# Minibinder design against a Flavobacteriales RelE/ParE toxin

The target was a type II toxin-antitoxin system RelE/ParE family toxin from a Flavobacteriales bacterium. Its site was mostly helical, running over target residues A7 to H17 and Q26 to R41, with W5 in a strand and S6 in a loop.

Target sequence: MNVIWSAWALAQLEQLHDWHCAEASQEVADRIVVEIFAVTRQLEELPYSGQFEPWLEHQGLGHRRVVVGNYKVVYRVLEEEVRIVDVFDSRQDPDKMTV

Starting binder, 86 residues: MSAAEAIEAVISQFPPDLRKEVYEALEKNGGDPEAWARLEEQIAAKHGDEQGPEGQLIAFQLRILKNLLEREEERERERERERERQ

A model of the two together, with the target as the first chain:
Amino acid sequence: MNVIWSAWALAQLEQLHDWHCAEASQEVADRIVVEIFAVTRQLEELPYSGQFEPWLEHQGLGHRRVVVGNYKVVYRVLEEEVRIVDVFDSRQDPDKMTV
Amino acid sequence: MSAAEAIEAVISQFPPDLRKEVYEALEKNGGDPEAWARLEEQIAAKHGDEQGPEGQLIAFQLRILKNLLEREEERERERERERERQ
């Protein structure tokens, strides 16, 4: 099952990379992104392996998440694809998760 | 995760045709930054007019890969200099 990134999720990924470059180092930022890529690649084979995201349950759209460090990789399983819809810093207000 | 594992993880996430191009470039040019810049431009010309996230993702993955390769090449040069001094 193909993994597809929404425009919003990709923007969040680039923003977190920029943030870690500024606050730590390019090496640290690269490592976090690589870990996120590795986890999202696993969803091609195991699309239902992530837990349901409780904060989004009210939308009824079947949001799931996997955790990488402080980040939630939020996704949905659609008919022909796994769609990554957000990469969210779990230390932020959960109301800021965008779907 | 080792540097080699990180590089492989990024390369394995490219589409099969792009993955082949990247492996061939590595074999031919190693980590040469100018060769990588040219490869990025060629891939951007094929995919980079994309208004959606697919082309943006490929460009981002290429930047990450370039960073990993440059870092590994610099570490190898440092190891070589250390061996020569001993």

The binder met this site mainly through helices 1 and 4. Every verdict on binding below came from computer prediction, as did every structure; nothing was measured. Each design was built from, and compared with, the best design so far. Edited residues always belong to the binder.

## Helix 4 near the target's Q26, E27 and D30

N67L+L68F+R75H was predicted to diminish binding greatly. N67 had hydrogen-bonded to the target's D30, R75 had formed a salt bridge with its E27, and L68 had grazed its D30 and V34. The edited binder could not be placed reliably, so its contacts were unknown. Losing polar partners for two acidic residues was a plausible cause.

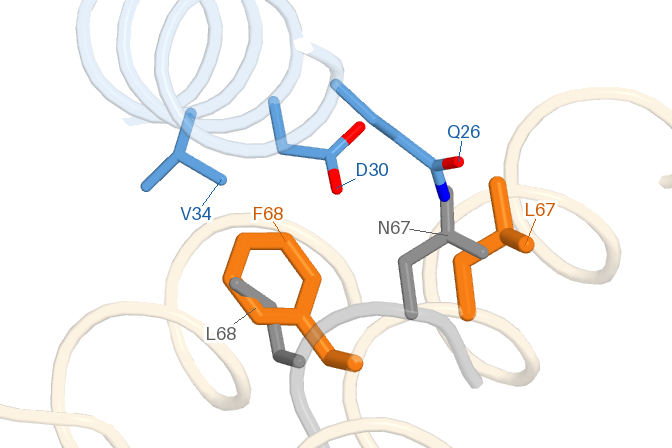
N67L+L68F near the target's Q26, D30 and V34, with old side chains gray, new ones orange and target residues blue. Here and below, any dashes link polar atoms that lie close in one sampled model; the description keeps to bonds found in a majority of the models.

For A6R+Q13E+N67S, the predicted effect was negative. R6 reached the target's V34 but brought a positive charge close to its R31. E13 stayed against the target's F37, losing Q13's hydrogen bond to that residue's backbone and its contact with R41. S67 kept the bond to the target's D30, so the trouble may have lain in helix 1.

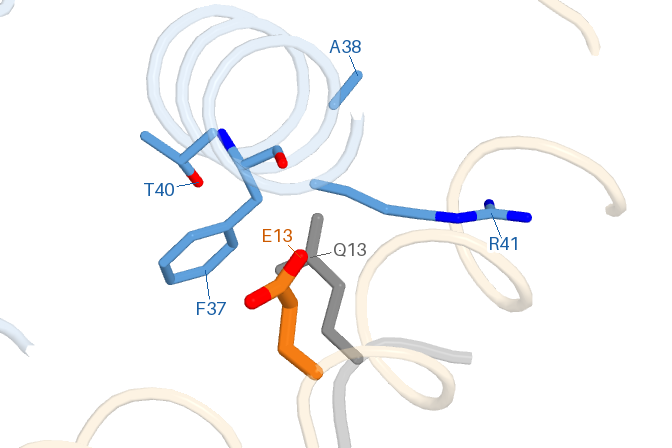
Q13E beside the target's F37, A38, T40 and R41.

N67Y+R75K was also expected to hurt. Y67 rested against the target's Q26 without asparagine's hydrogen bond to D30, and K75 did not maintain the salt bridge to the target's E27. Either loss could have contributed.

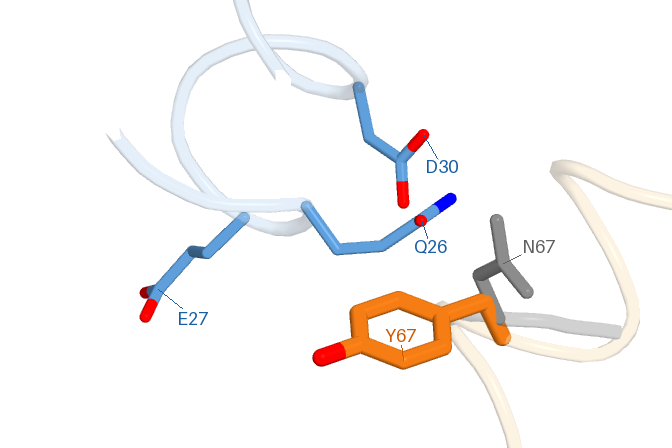
N67Y with the target's Q26, E27 and D30.

## Helices 1 and 4 around the target's V34 and F37

With A6K+V10K+I64L, predicted binding was sharply reduced. Neither lysine made a substantial contact. I64 had lain against the target's H17 and V33, whereas L64 met its D30, V33 and F37. The binder's M1, Q13 and F60 also lost interactions, suggesting a disturbed fit, perhaps from leucine's different shape or from charges beside a hydrophobic patch.

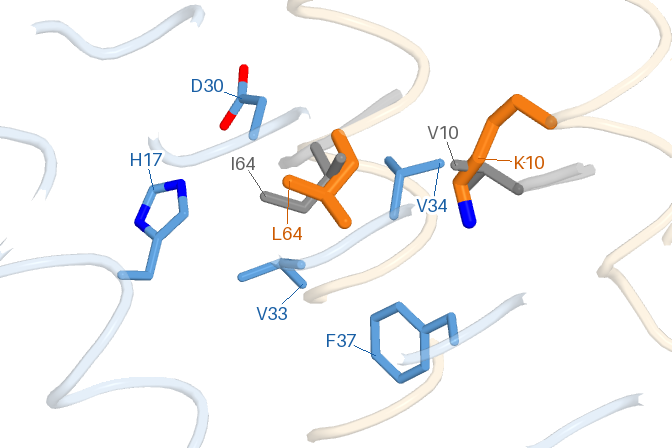
I64L+V10K with the target's H17, D30, V33, V34 and F37.

A9V+Q13V was predicted to boost binding, and this became the best design so far. Where A9 had only brushed the target's V34, V9 nestled against V34, F37 and A38. V13 stayed on the target's F37, giving up the backbone hydrogen bond and the R41 contact. Covering this nonpolar patch apparently outweighed those losses, though neither valine could take sole credit. Both were carried forward.

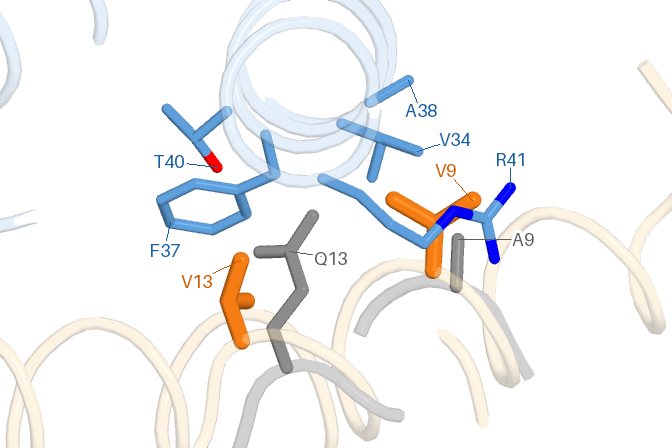
Q13V+A9V beside the target's V34, F37, A38, T40 and R41.

V9S+P53I+Q61N left predicted binding essentially unchanged and was not kept. S9 retained the target's F37 and A38 but lost V34, I53 touched its A7 but no longer S6, and the shorter N61 hardly reached its F37. New contacts, including the binder's L68 against the target's V34, may have compensated.

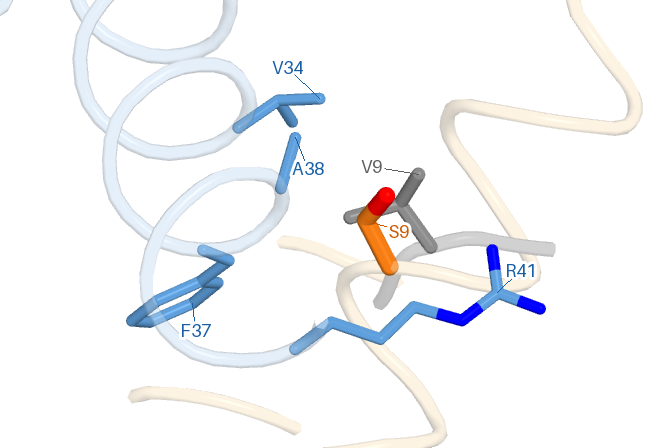
V9S near the target's V34, F37, A38 and R41.

The predicted effect of E8D+V9I+F60W was negative. D8 preserved a salt bridge with the target's R41, and I9 added R41 to valine's contacts. F60 had spanned the target's L13, E14, H17, V33 and F37, but W60 lost V33 and F37, and the binder's I64 came away from H17. The larger ring probably fitted poorly between the target's helices.

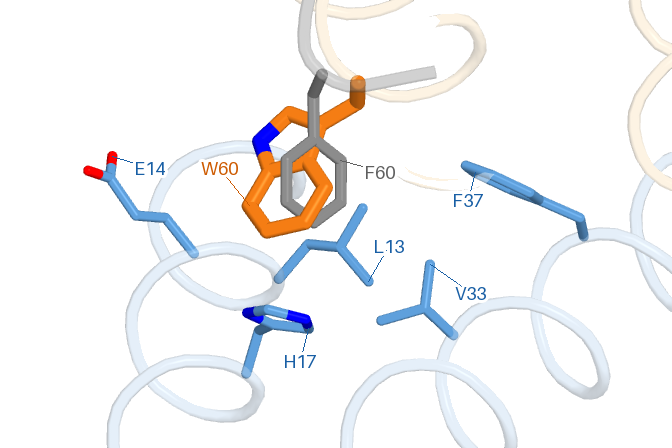
F60W among the target's L13, E14, H17, V33 and F37.

V9I+Y23R+E70K was predicted to be harmless, though no better, and was set aside. I9 again covered the target's V34, F37, A38 and R41, while positions 23 and 70 stayed clear of the target. This tolerance of isoleucine strengthened the suspicion of W60 in the previous design.

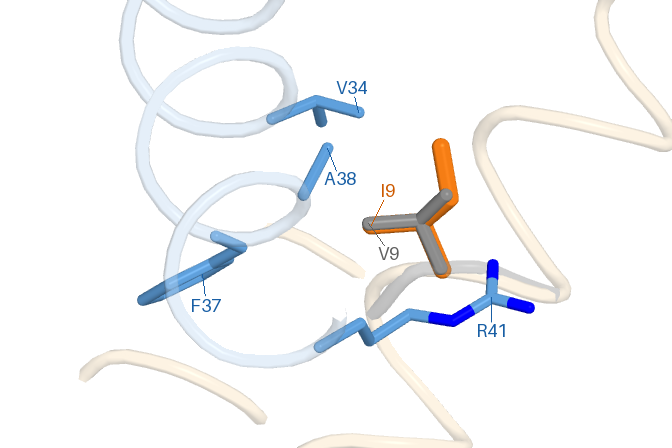
V9I with the target's V34, F37, A38 and R41.

V13L+Q61V+I64A was expected to hurt badly. L13 and V61 both still met the target's F37, but A64 gave up H17 and V33 and touched D30 instead. The binder's F60 and N67 also lost contacts, and new ones from L65 and L68 did not make up for them. Alanine may have left a hollow in the middle of the interface.

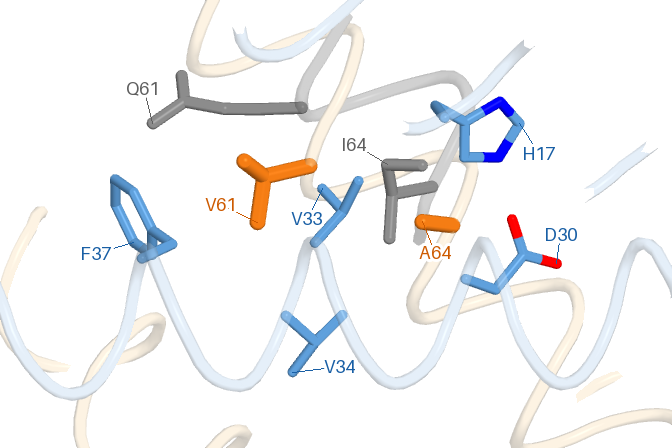
I64A+Q61V near the target's H17, D30, V33, V34 and F37.

Predicted binding was reduced by A6Q+V9A+R63A. Q6 settled against the target's V34, and A63 lost arginine's faint contact with the target's H17 and D18. Back at alanine, position 9 only skimmed the target's V34 and A38 and no longer met F37. That was the clearest structural loss, although the edit was not tested alone.

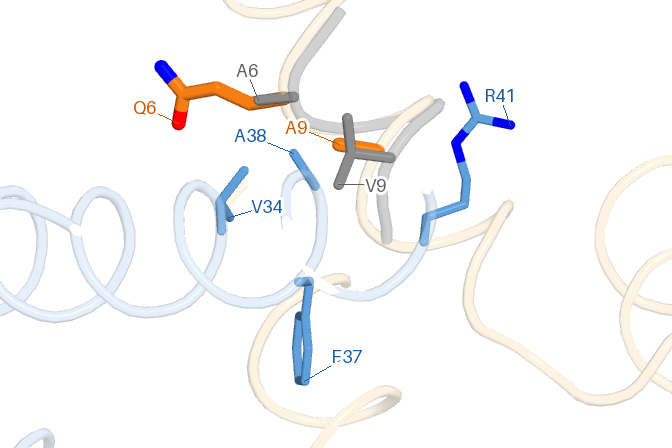
V9A+A6Q beside the target's V34, F37, A38 and R41.

## Helix 4 along the target's W5 to H17

Q56G+I64A had a strongly negative predicted effect. G56, like the glutamine, only grazed the target's L10 and E14. A64 had no lasting hold on the target, and the binder's N67 bonded to the target's Q26 instead of D30. Glycine can weaken a helix, but a second large drop with A64 suggested that this position needed more bulk.

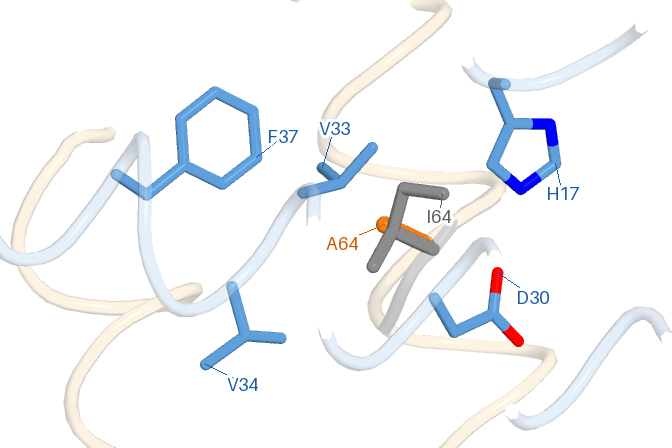
I64A with the target's H17, D30, V33, V34 and F37.

After E8K+Q56R+L57T, predicted binding was about the same, and the edits were dropped. K8 lost the salt bridge to the target's R41. T57 only brushed the target's W5 and L10, where leucine had sat firmly and also reached F37. R56, however, lay against the target's L10 and formed a salt bridge with E14, possibly offsetting those losses.

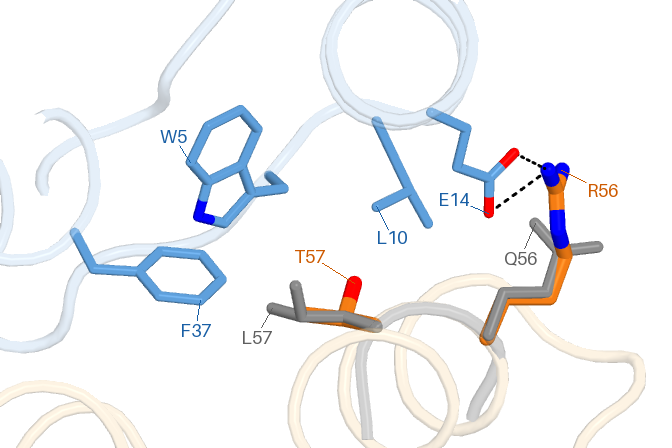
L57T+Q56R near the target's W5, L10, E14 and F37.

A25V+W36N+P53V was predicted to be helpful, and all three edits entered the best design so far. Positions 25 and 36 made no sustained contact with the target before or after. V53 kept proline's contact with the target's A7 and lost the one with S6. The contacts did not explain the gain. A change in the binder's own fold was possible, but P53I had earlier removed the proline in a design with no net benefit.

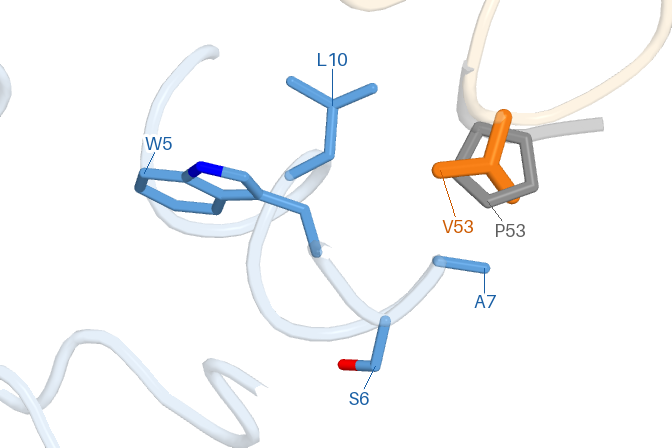
P53V beside the target's W5, S6, A7 and L10.

## The rim and center of the interface

A6M+R63K made no real difference to predicted binding and was not adopted. A6 by now rested on the target's V34; M6 reached R31 as well, while the binder's M1 lost V34, perhaps an even exchange. K63, like arginine, stayed at the fringe of the target's H17.

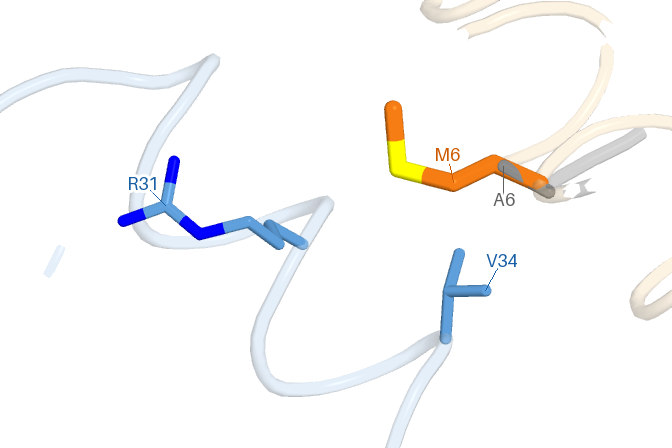
A6M with the target's R31 and V34.

V13A+R19F+R71K was predicted to diminish binding. A13 had only a glancing contact with the target's F37 and R41, and position 19 remained out of contact. R71 had lain along the target's E27 and formed a salt bridge with D30, whereas K71 paired with E27 alone. Thinner cover of F37 and the lost D30 interaction were both plausible causes.

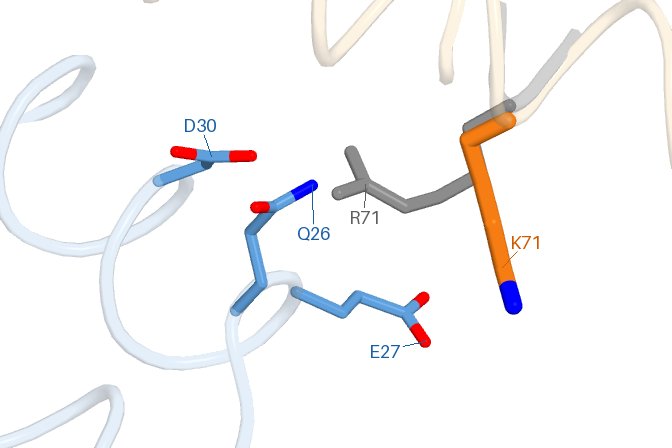
R71K near the target's Q26, E27 and D30.

A6L+L57V+F60R was predicted to be very harmful. L6 stayed on the target's V34, and V57 met its W5 and A7 instead of W5 and L10. R60 formed a salt bridge with the target's E14 and touched L10 and A11, but abandoned L13, H17, V33 and F37. The whole binder shifted, loosening contacts at V9, V53 and I64. A charged side chain seemed ill suited to this largely hydrophobic center.

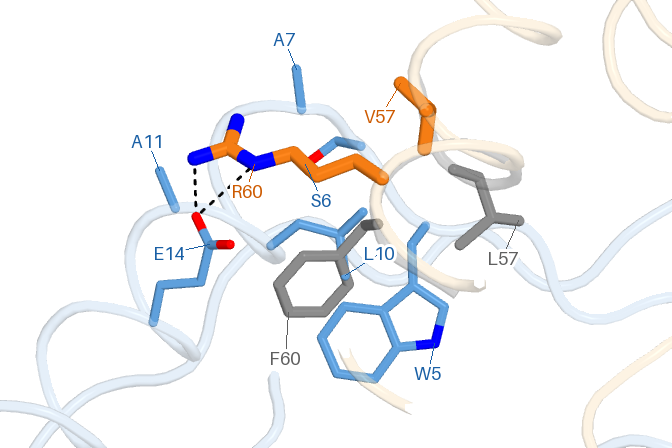
F60R+L57V with the target's W5, S6, A7, L10, A11 and E14, the old binder overlaid on the new pose.

For R71Q+R85N, predicted binding was unchanged, so neither edit was retained. Q71 still lay along the target's E27 and replaced the salt bridge to D30 with a hydrogen bond. Position 85 stayed away from the target. Set beside the lysine design, this suggested that reaching D30 mattered more than carrying a charge.

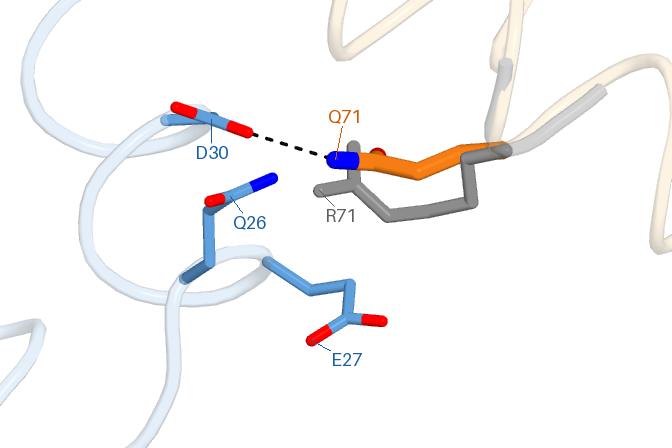
R71Q beside the target's Q26, E27 and D30.

I64V+R85N was expected neither to help nor to hurt, and was also left out. N85 again found no partner. V64 only lightly touched the target's H17, D30, V33 and V34, so close contact was evidently not essential here. Valine shares isoleucine's branching next to the backbone, which leucine and alanine lack, and may have preserved enough of its shape.

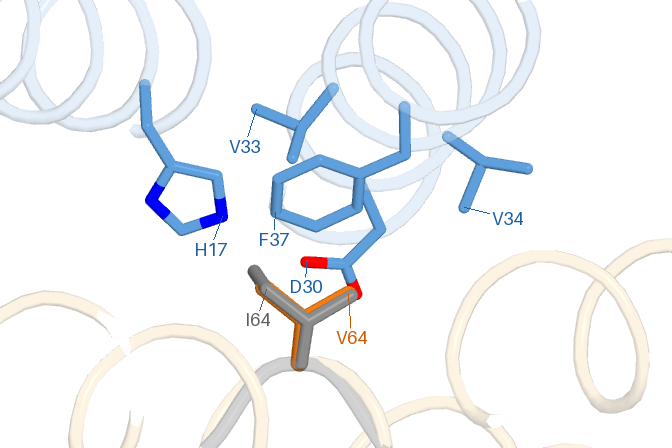
I64V among the target's H17, D30, V33, V34 and F37.

The predicted effect of F60I+R75K was roughly neutral, leaving the best design so far in place. I60 touched the target's L10 and E14 and gave up L13, H17, V33 and F37, while the binder's L57 regained F37, perhaps compensating. An aromatic ring thus appeared dispensable. K75 made no lasting contact, but R75 had by then only grazed the target's E27, leaving little to lose.

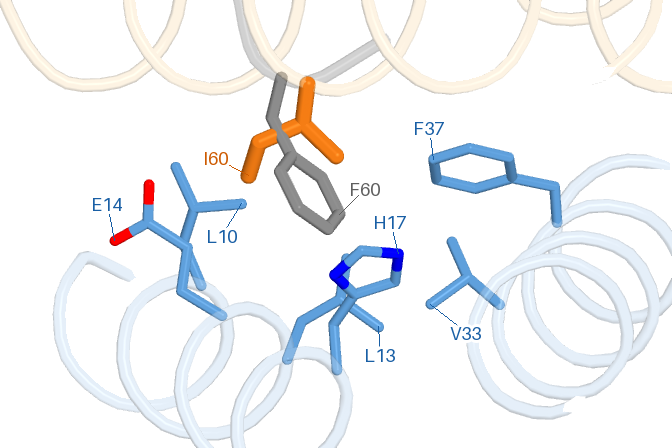
F60I with the target's L10, L13, E14, H17, V33 and F37.

## What the target wants from a binder

The best design overall carried A9V+Q13V+A25V+W36N+P53V. Its predicted binding was greatly improved over the start, and its interface was modelled with confidence.

Final binder: MSAAEAIEVVISVFPPDLRKEVYEVLEKNGGDPEANARLEEQIAAKHGDEQGVEGQLIAFQLRILKNLLEREEERERERERERERQ

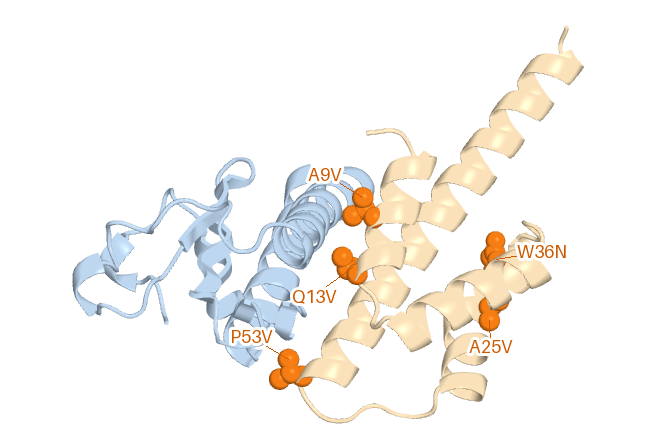
The final complex, with the target pale blue, the binder pale orange and side chains that differ from the start as orange spheres.

The predictions favored compact hydrophobic side chains over the target's V34, F37 and A38: valine or isoleucine at binder position 9 and valine at 13. Designs that returned 9 to alanine or put alanine at 13 fared worse, although one with serine at 9 held level.

In the center, around the target's L13, H17, V33 and F37, they favored phenylalanine or isoleucine at binder position 60 and isoleucine or valine at 64. Toward the target's W5 to L10, V53 and L57 provided nonpolar contact, with some room for substitution.

At the acidic edge, they favored polar side chains that reached the target's D30: asparagine at binder position 67 and arginine or glutamine at 71.

The choices to avoid were tryptophan or arginine at 60, alanine or leucine at 64, large hydrophobic residues at 67, and positive charge at 6, near the target's R31. Each appeared only alongside other edits, so these cautions remained inferences from the predictions.